# Replacing side chains on a minibinder for a clam collagen-like protein

Target, the collagen alpha-1(X) chain-like protein of Mercenaria mercenaria: MQSTSIAATIQFNKTRTPNVAFRAILSKNLGKVTAGKVIVFDQVDLNHGNAYGARHGFFTAPYNGTYLFSMGLGNPAGKPGAFFLRKNGKGIEYAFAGHTTGWNMGGITTVAELSVDDQVWIEGEGYISGAYATARYHTSFSGVLLNAN

Starting binder, 71 residues: MAESALKVILAIIKLEKQAVKFLAELLEDPDSAFDKKMVKEQLERQKKFFEFIKKFYKEQGGKGLEEVLRQ

Modelled complex:
Amino acid sequence: MQSTSIAATIQFNKTRTPNVAFRAILSKNLGKVTAGKVIVFDQVDLNHGNAYGARHGFFTAPYNGTYLFSMGLGNPAGKPGAFFLRKNGKGIEYAFAGHTTGWNMGGITTVAELSVDDQVWIEGEGYISGAYATARYHTSFSGVLLNAN
Amino acid sequence: MAESALKVILAIIKLEKQAVKFLAELLEDPDSAFDKKMVKEQLERQKKFFEFIKKFYKEQGGKGLEEVLRQ
């Protein structure tokens, strides 16, 4: 009788990019969002690393690194609007939503270099009729750590 | 990369496909309230991000990309 004992095997997993990922959506319509209003995505479907705060609407970077962020924006027909993606208060991207006919999805994806504790959020821009944040069409905010430094 | 992170990236790819389509439609809308130069610049950035994130997803071993792109 012979069992193979693998020196088993103390095995350290090599460090890979830590698992930081979130996806959050609105559970209810917010209606028109005034300029500068932070959008709190209150229904968090996934929050590995616990970096997204559903009470305040901020993503807080737990690692230095390169992050992917995306927002999906569903606006009713005839309700054009815009949103900022902010990093520590500075606008780093904006997104358009709204079309003259039919409901549609606007949105944006971007990449940002963050340091630990940098905060990223979505806020209304106030362009034209104001931003609309609707739950009906899965208005969403998502992010993933792509590479830690 | 963790499978749950890959799922988020795949969802982002689906949204990004729609975002590129939306921006292209907005650029061609003569009645749009949005600045055409800003829309065009955003469209070009989003096209580049779309190609980048698709490539990144494949390099990380992501599956099901063709199915999502067909929708």

The site is mostly strand, with adjoining loops. Binder helix 1 runs from target N19 and H48 past T109 to F96, and helix 2 lies alongside, reaching from F96 to L146. All structures and binding outcomes here are computed, not measured.

## A19Q

Q: What is the predicted binding outcome of A19Q?

A: An improvement, and this candidate becomes the running best. In helix 1, alanine only rests against target G107. Glutamine keeps that contact, adds I108, and hydrogen-bonds to T109 and the backbones of M71 and T109. Its amide probably helps by reaching polar groups that a methyl cannot satisfy.

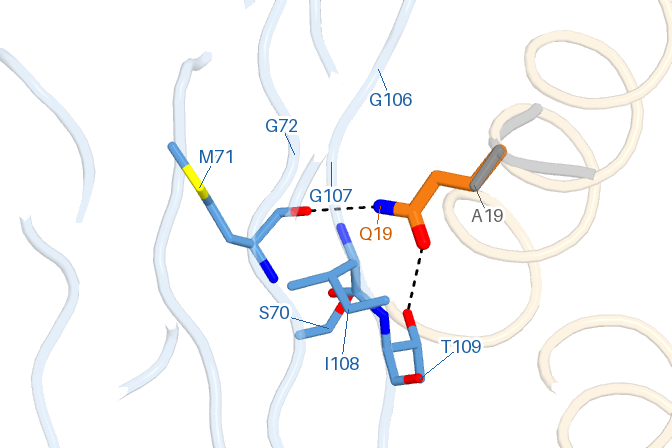
A19Q near target M71, G107 and T109, with the old side chain gray, the new one orange and target residues blue. Here and below, any dashes link polar atoms that lie close in one sampled model; the text counts only contacts that most of the models share.

## D31K

Q: Does D31K weaken or strengthen predicted binding?

A: Neither, so the running best stands. This loop aspartate lies against target T100, which lysine only grazes. Even a charge reversal passes unnoticed, suggesting a peripheral contact.

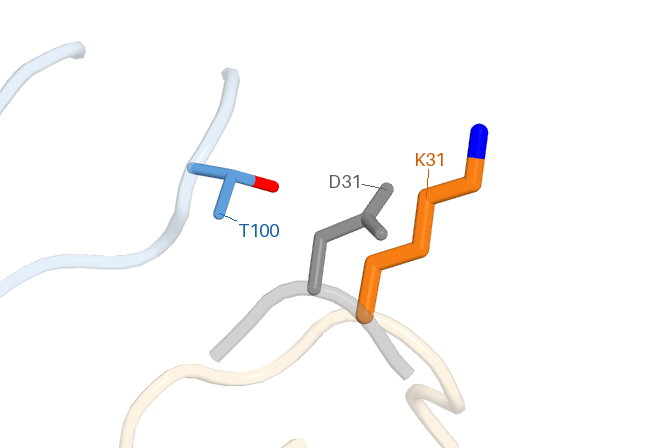
D31K beside target T100.

## I53N

Q: If we introduce I53N, should we expect the binder to improve?

A: No, expect no meaningful change; isoleucine stays. Both side chains meet target L68 from helix 2, so this contact apparently does not require a hydrophobic residue.

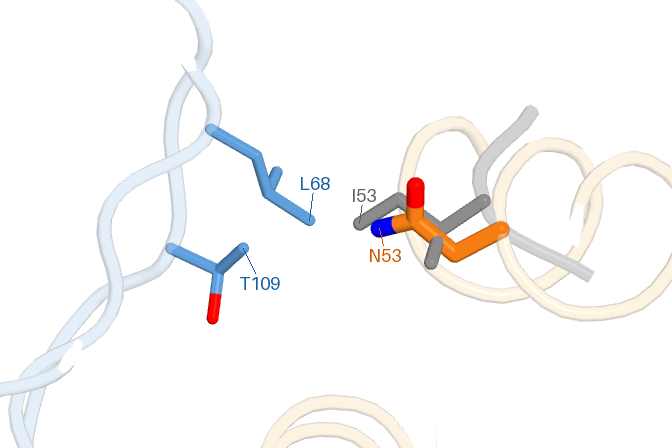
I53N with target L68 and T109.

## S4R

Q: How does S4R affect modelled binding?

A: It reduces it, and serine stays. Near the start of helix 1, serine hydrogen-bonds to target N19 and H48. Arginine leans on target L46 and H48 but makes neither bond, which probably explains the decline.

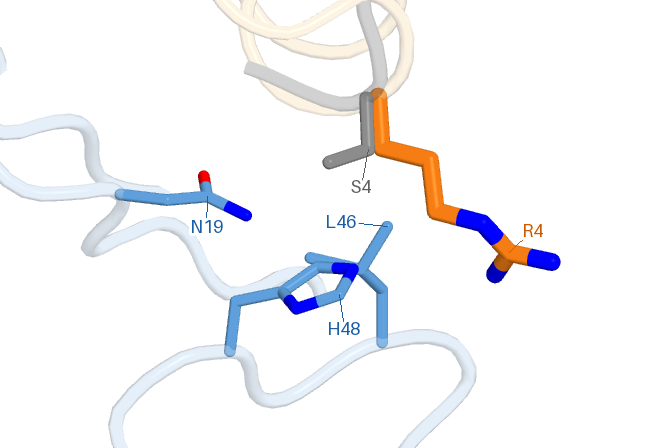
S4R among target N19, L46 and H48.

## L15Y

Q: Is L15Y predicted to weaken or strengthen binding?

A: It weakens it greatly and is dropped. Leucine in helix 1 sits against target G72 and M105. Tyrosine cannot be placed reliably, so its contacts are unknown. A large ring may simply not fit so near the target's backbone.

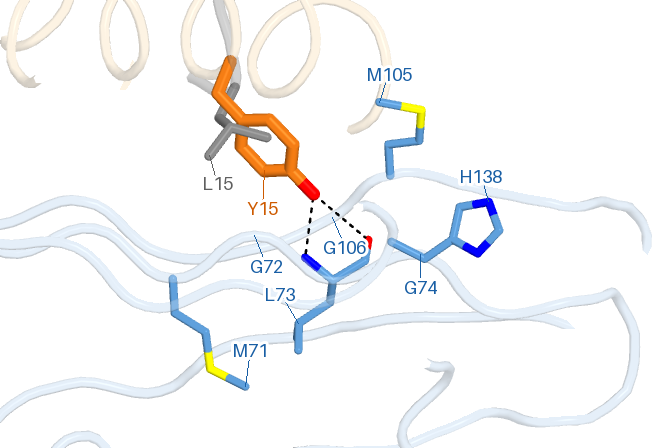
L15Y near target G72 and M105.

## V8I

Q: Should we expect V8I to improve the binder?

A: No, expect much the same binding, so valine remains. In helix 1 it touches target L46, while isoleucine also reaches target A21, F22 and V144. There seems to be room for the extra carbon, but little reward.

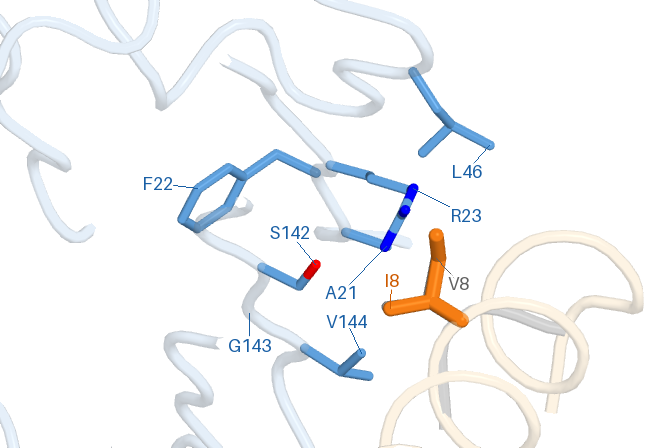
V8I with target A21, F22, L46 and V144.

## F22M

Q: What is the computed outcome of F22M?

A: A large reduction, and the replacement is discarded. The binder's phenylalanine, in helix 1, nestles against target F96 through H99 and N104 through G106. Methionine retains only A97, M105 and G106. A flexible chain probably cannot cover this surface as a flat ring does.

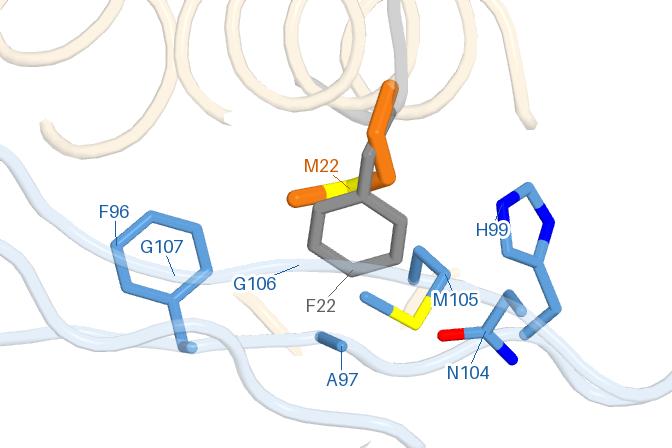
F22M with target F96, A97, H99 and N104 through G107.

## A33I

Q: Does A33I weaken or strengthen modelled binding?

A: Neither; it holds steady, and alanine stays. From the binder's loop, alanine just brushes target P80 and I128. Isoleucine makes fuller contact with both, but extra hydrophobic bulk here seems to add little.

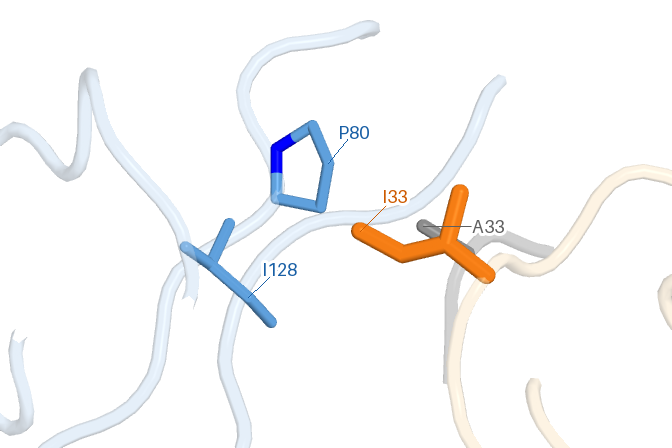
A33I beside target P80 and I128.

## Q19Y

Q: If we introduce Q19Y, should we expect an improvement?

A: No, expect a steep decline; glutamine is kept. Tyrosine lies along target G106 through I108 and hydrogen-bonds to the G107 backbone, but gives up glutamine's bonds to M71 and T109. Together with A19Q, this suggests that the amide's fit matters more than added size.

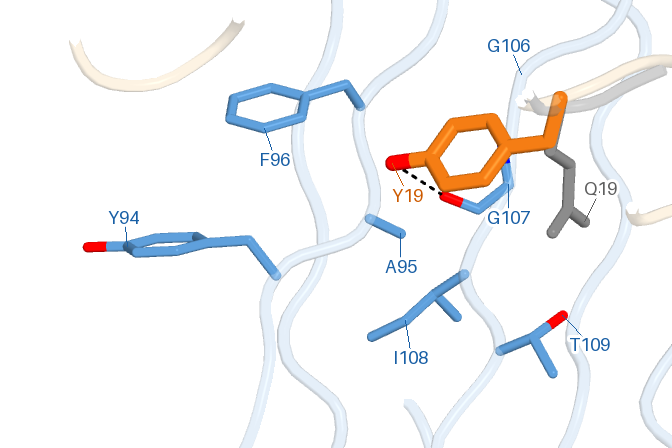
Q19Y against target G106 through T109.

## F22L

Q: What is the predicted result of F22L?

A: A large reduction, so phenylalanine stays. Leucine has only glancing contact with target H99 and N104 through G106, and binder F34 loses target P80 and G81. With methionine also faring badly, hydrophobicity alone appears insufficient without the ring's shape.

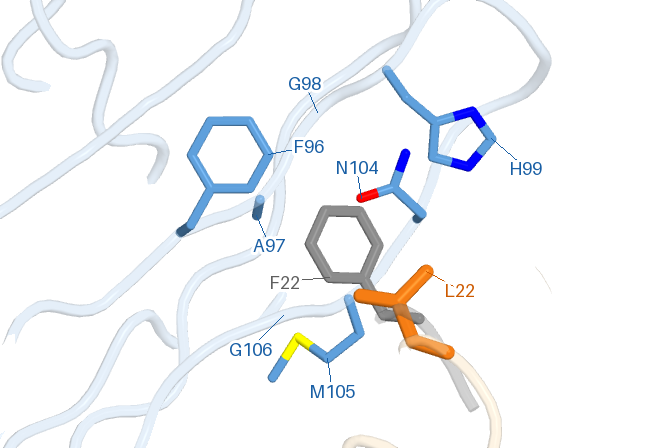
F22L with target F96 through H99 and N104 through G106.

## I9Q

Q: Does I9Q weaken or strengthen computed binding?

A: It weakens it and is set aside. Isoleucine in helix 1 rests on target V144, whereas glutamine meets L146 instead. Binder S4 also loses its hydrogen bond to target H48. A polar amide is probably a poor match for this greasy patch.

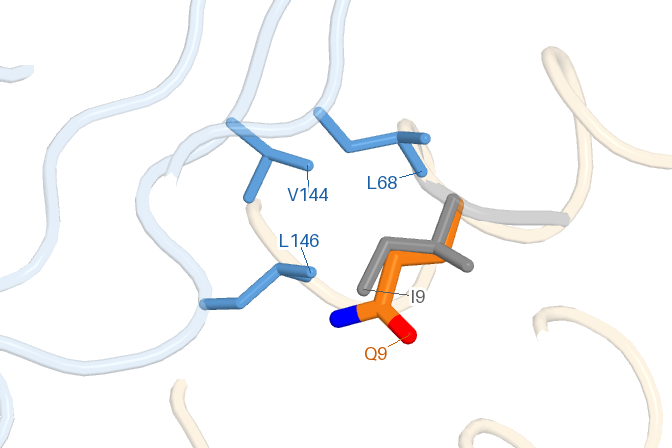
I9Q near target L68, V144 and L146.

## E16T

Q: With E16T, should we expect the binder to improve?

A: Yes, improvement is expected, and this candidate is the new running best. Both helix 1 residues touch and hydrogen-bond to target T109. Elsewhere, binder Q19 gains a bond to target S70, while binder Q46 loses one to the T109 backbone. These contacts do not clearly explain the gain, though threonine may bond without the cost of burying a charge.

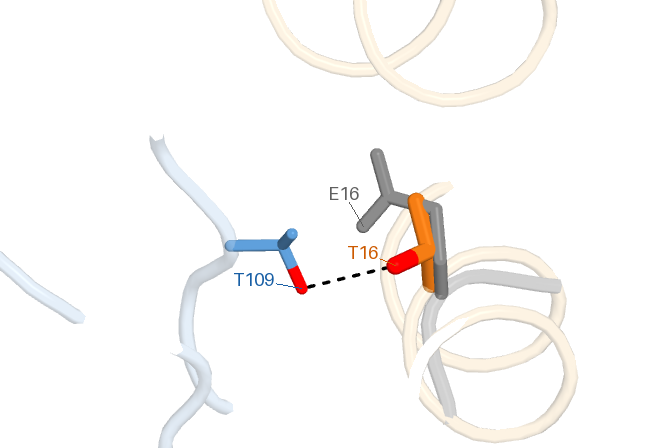
E16T beside target T109.

## Q42L

Q: What does Q42L do to predicted binding?

A: It brings no meaningful shift, and glutamine remains. In helix 2, leucine keeps the contacts with target F96 and I108, loses the hydrogen bond to the Y94 backbone, and adds contact with E93. The added packing may offset the lost bond.

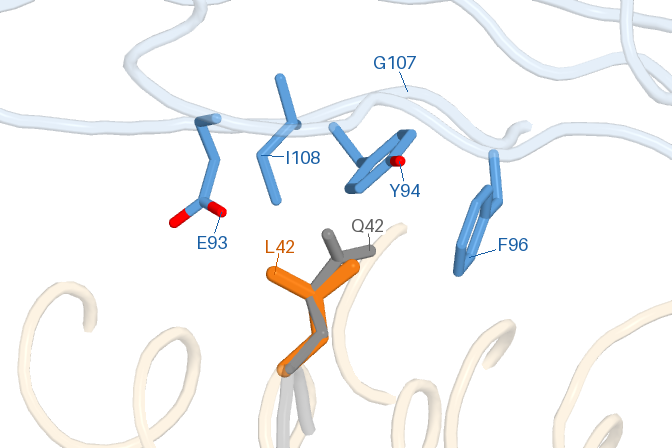
Q42L among target E93, Y94, F96 and I108.

## A33P

Q: Is A33P expected to weaken or strengthen binding?

A: Neither, so the running best is unchanged. Alanine now contacts target P80 and I128, while proline keeps only P80. As with isoleucine, this loop position appears tolerant.

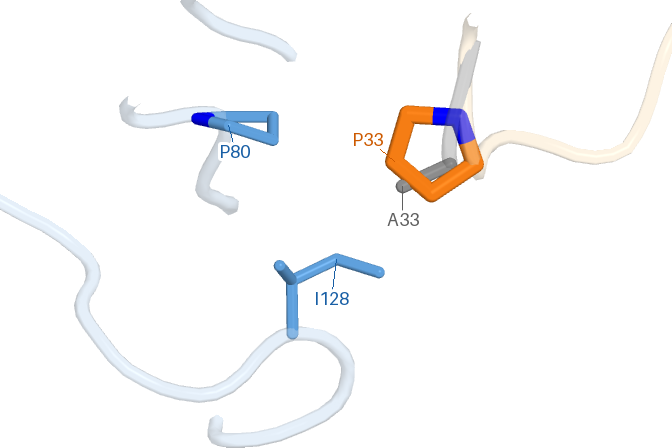
A33P beside target P80 and I128.

## I53V

Q: If we introduce I53V, should we expect better binding?

A: No, expect no real change; isoleucine again stays. The shorter valine still reaches target L68. As with asparagine, keeping that contact may be enough.

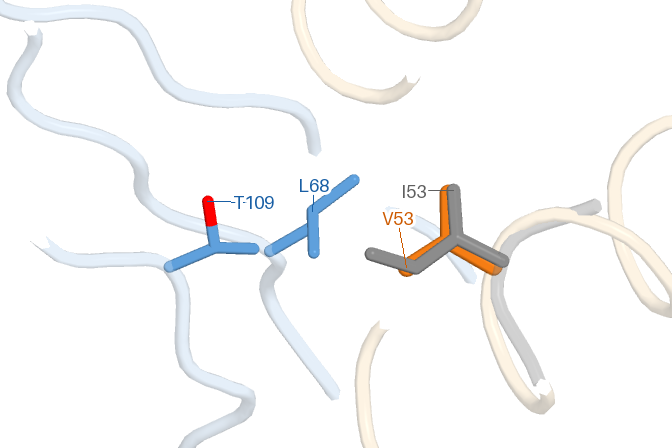
I53V with target L68 and T109.

## F49M

Q: What is the modelled binding outcome of F49M?

A: An improvement, making this candidate the running best. Phenylalanine in helix 2 covers target T110 and V111, and methionine extends that contact to T109. Its flexible chain may follow this strand better than a rigid ring does.

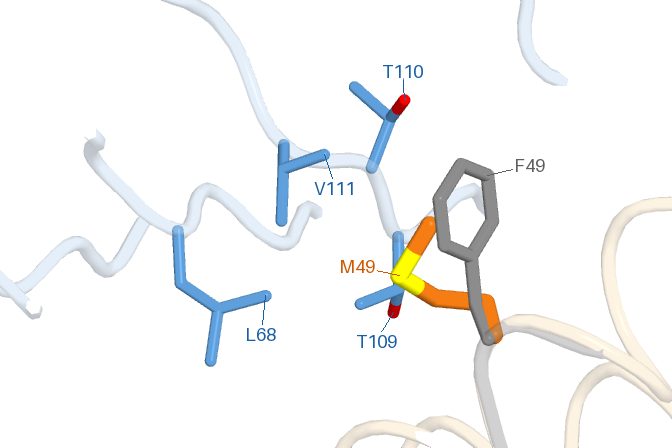
F49M with target L68 and T109 through V111.

## F52I

Q: Does F52I weaken or strengthen predicted binding?

A: Neither, and phenylalanine is retained. Its ring reaches from helix 2 to target L146, while isoleucine has no consistent partner on the target. That contact therefore seems dispensable.

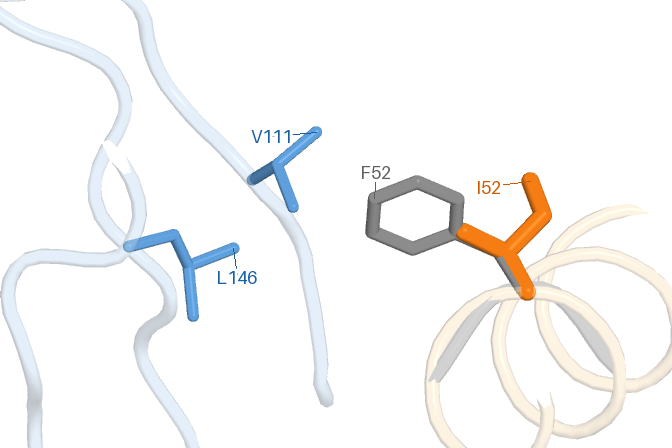
F52I near target V111 and L146.

## A19Q+E16T+F49M

The best design overall carries these three replacements. It is predicted to bind far better than the start, with a confidently modelled interface.

Final sequence: MAESALKVILAIIKLTKQQVKFLAELLEDPDSAFDKKMVKEQLERQKKMFEFIKKFYKEQGGKGLEEVLRQ

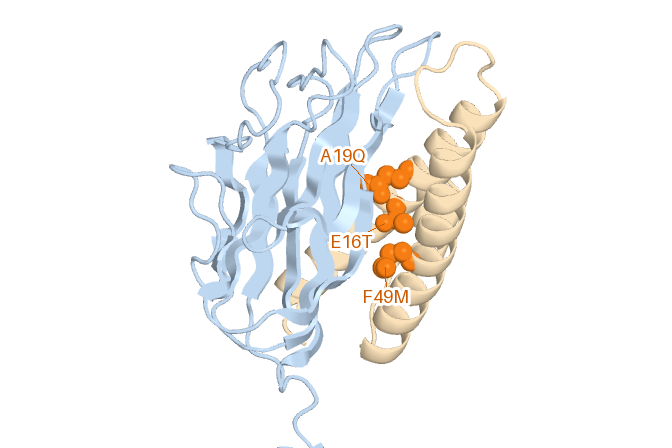
The final complex, with the target pale blue, the binder pale orange and side chains that differ from the start as orange spheres.

## What this target wants from a binder

The predictions favor a closely matched helix 1. They call for phenylalanine at binder position 22, against target F96 through H99 and N104 through G106, and glutamine at 19, bonding to target M71 and T109. Small hydroxyl residues suit binder positions 4 and 16: serine for target N19 and H48, threonine for T109. Aliphatic side chains suit binder positions 9 and 15: isoleucine on target V144, leucine on G72. On helix 2, methionine is preferred at 49, along target T109 through V111.

The predictions disfavor methionine or leucine at binder position 22, tyrosine at 15 or 19, arginine at 4 and glutamine at 9. Binder positions 8, 31, 33, 42, 52 and 53 tolerate the replacements tried, without gain. Binder F34, resting on target P80 and F96, and binder R45, forming a salt bridge with target E93, also belong to the modelled interface, but their importance is untested.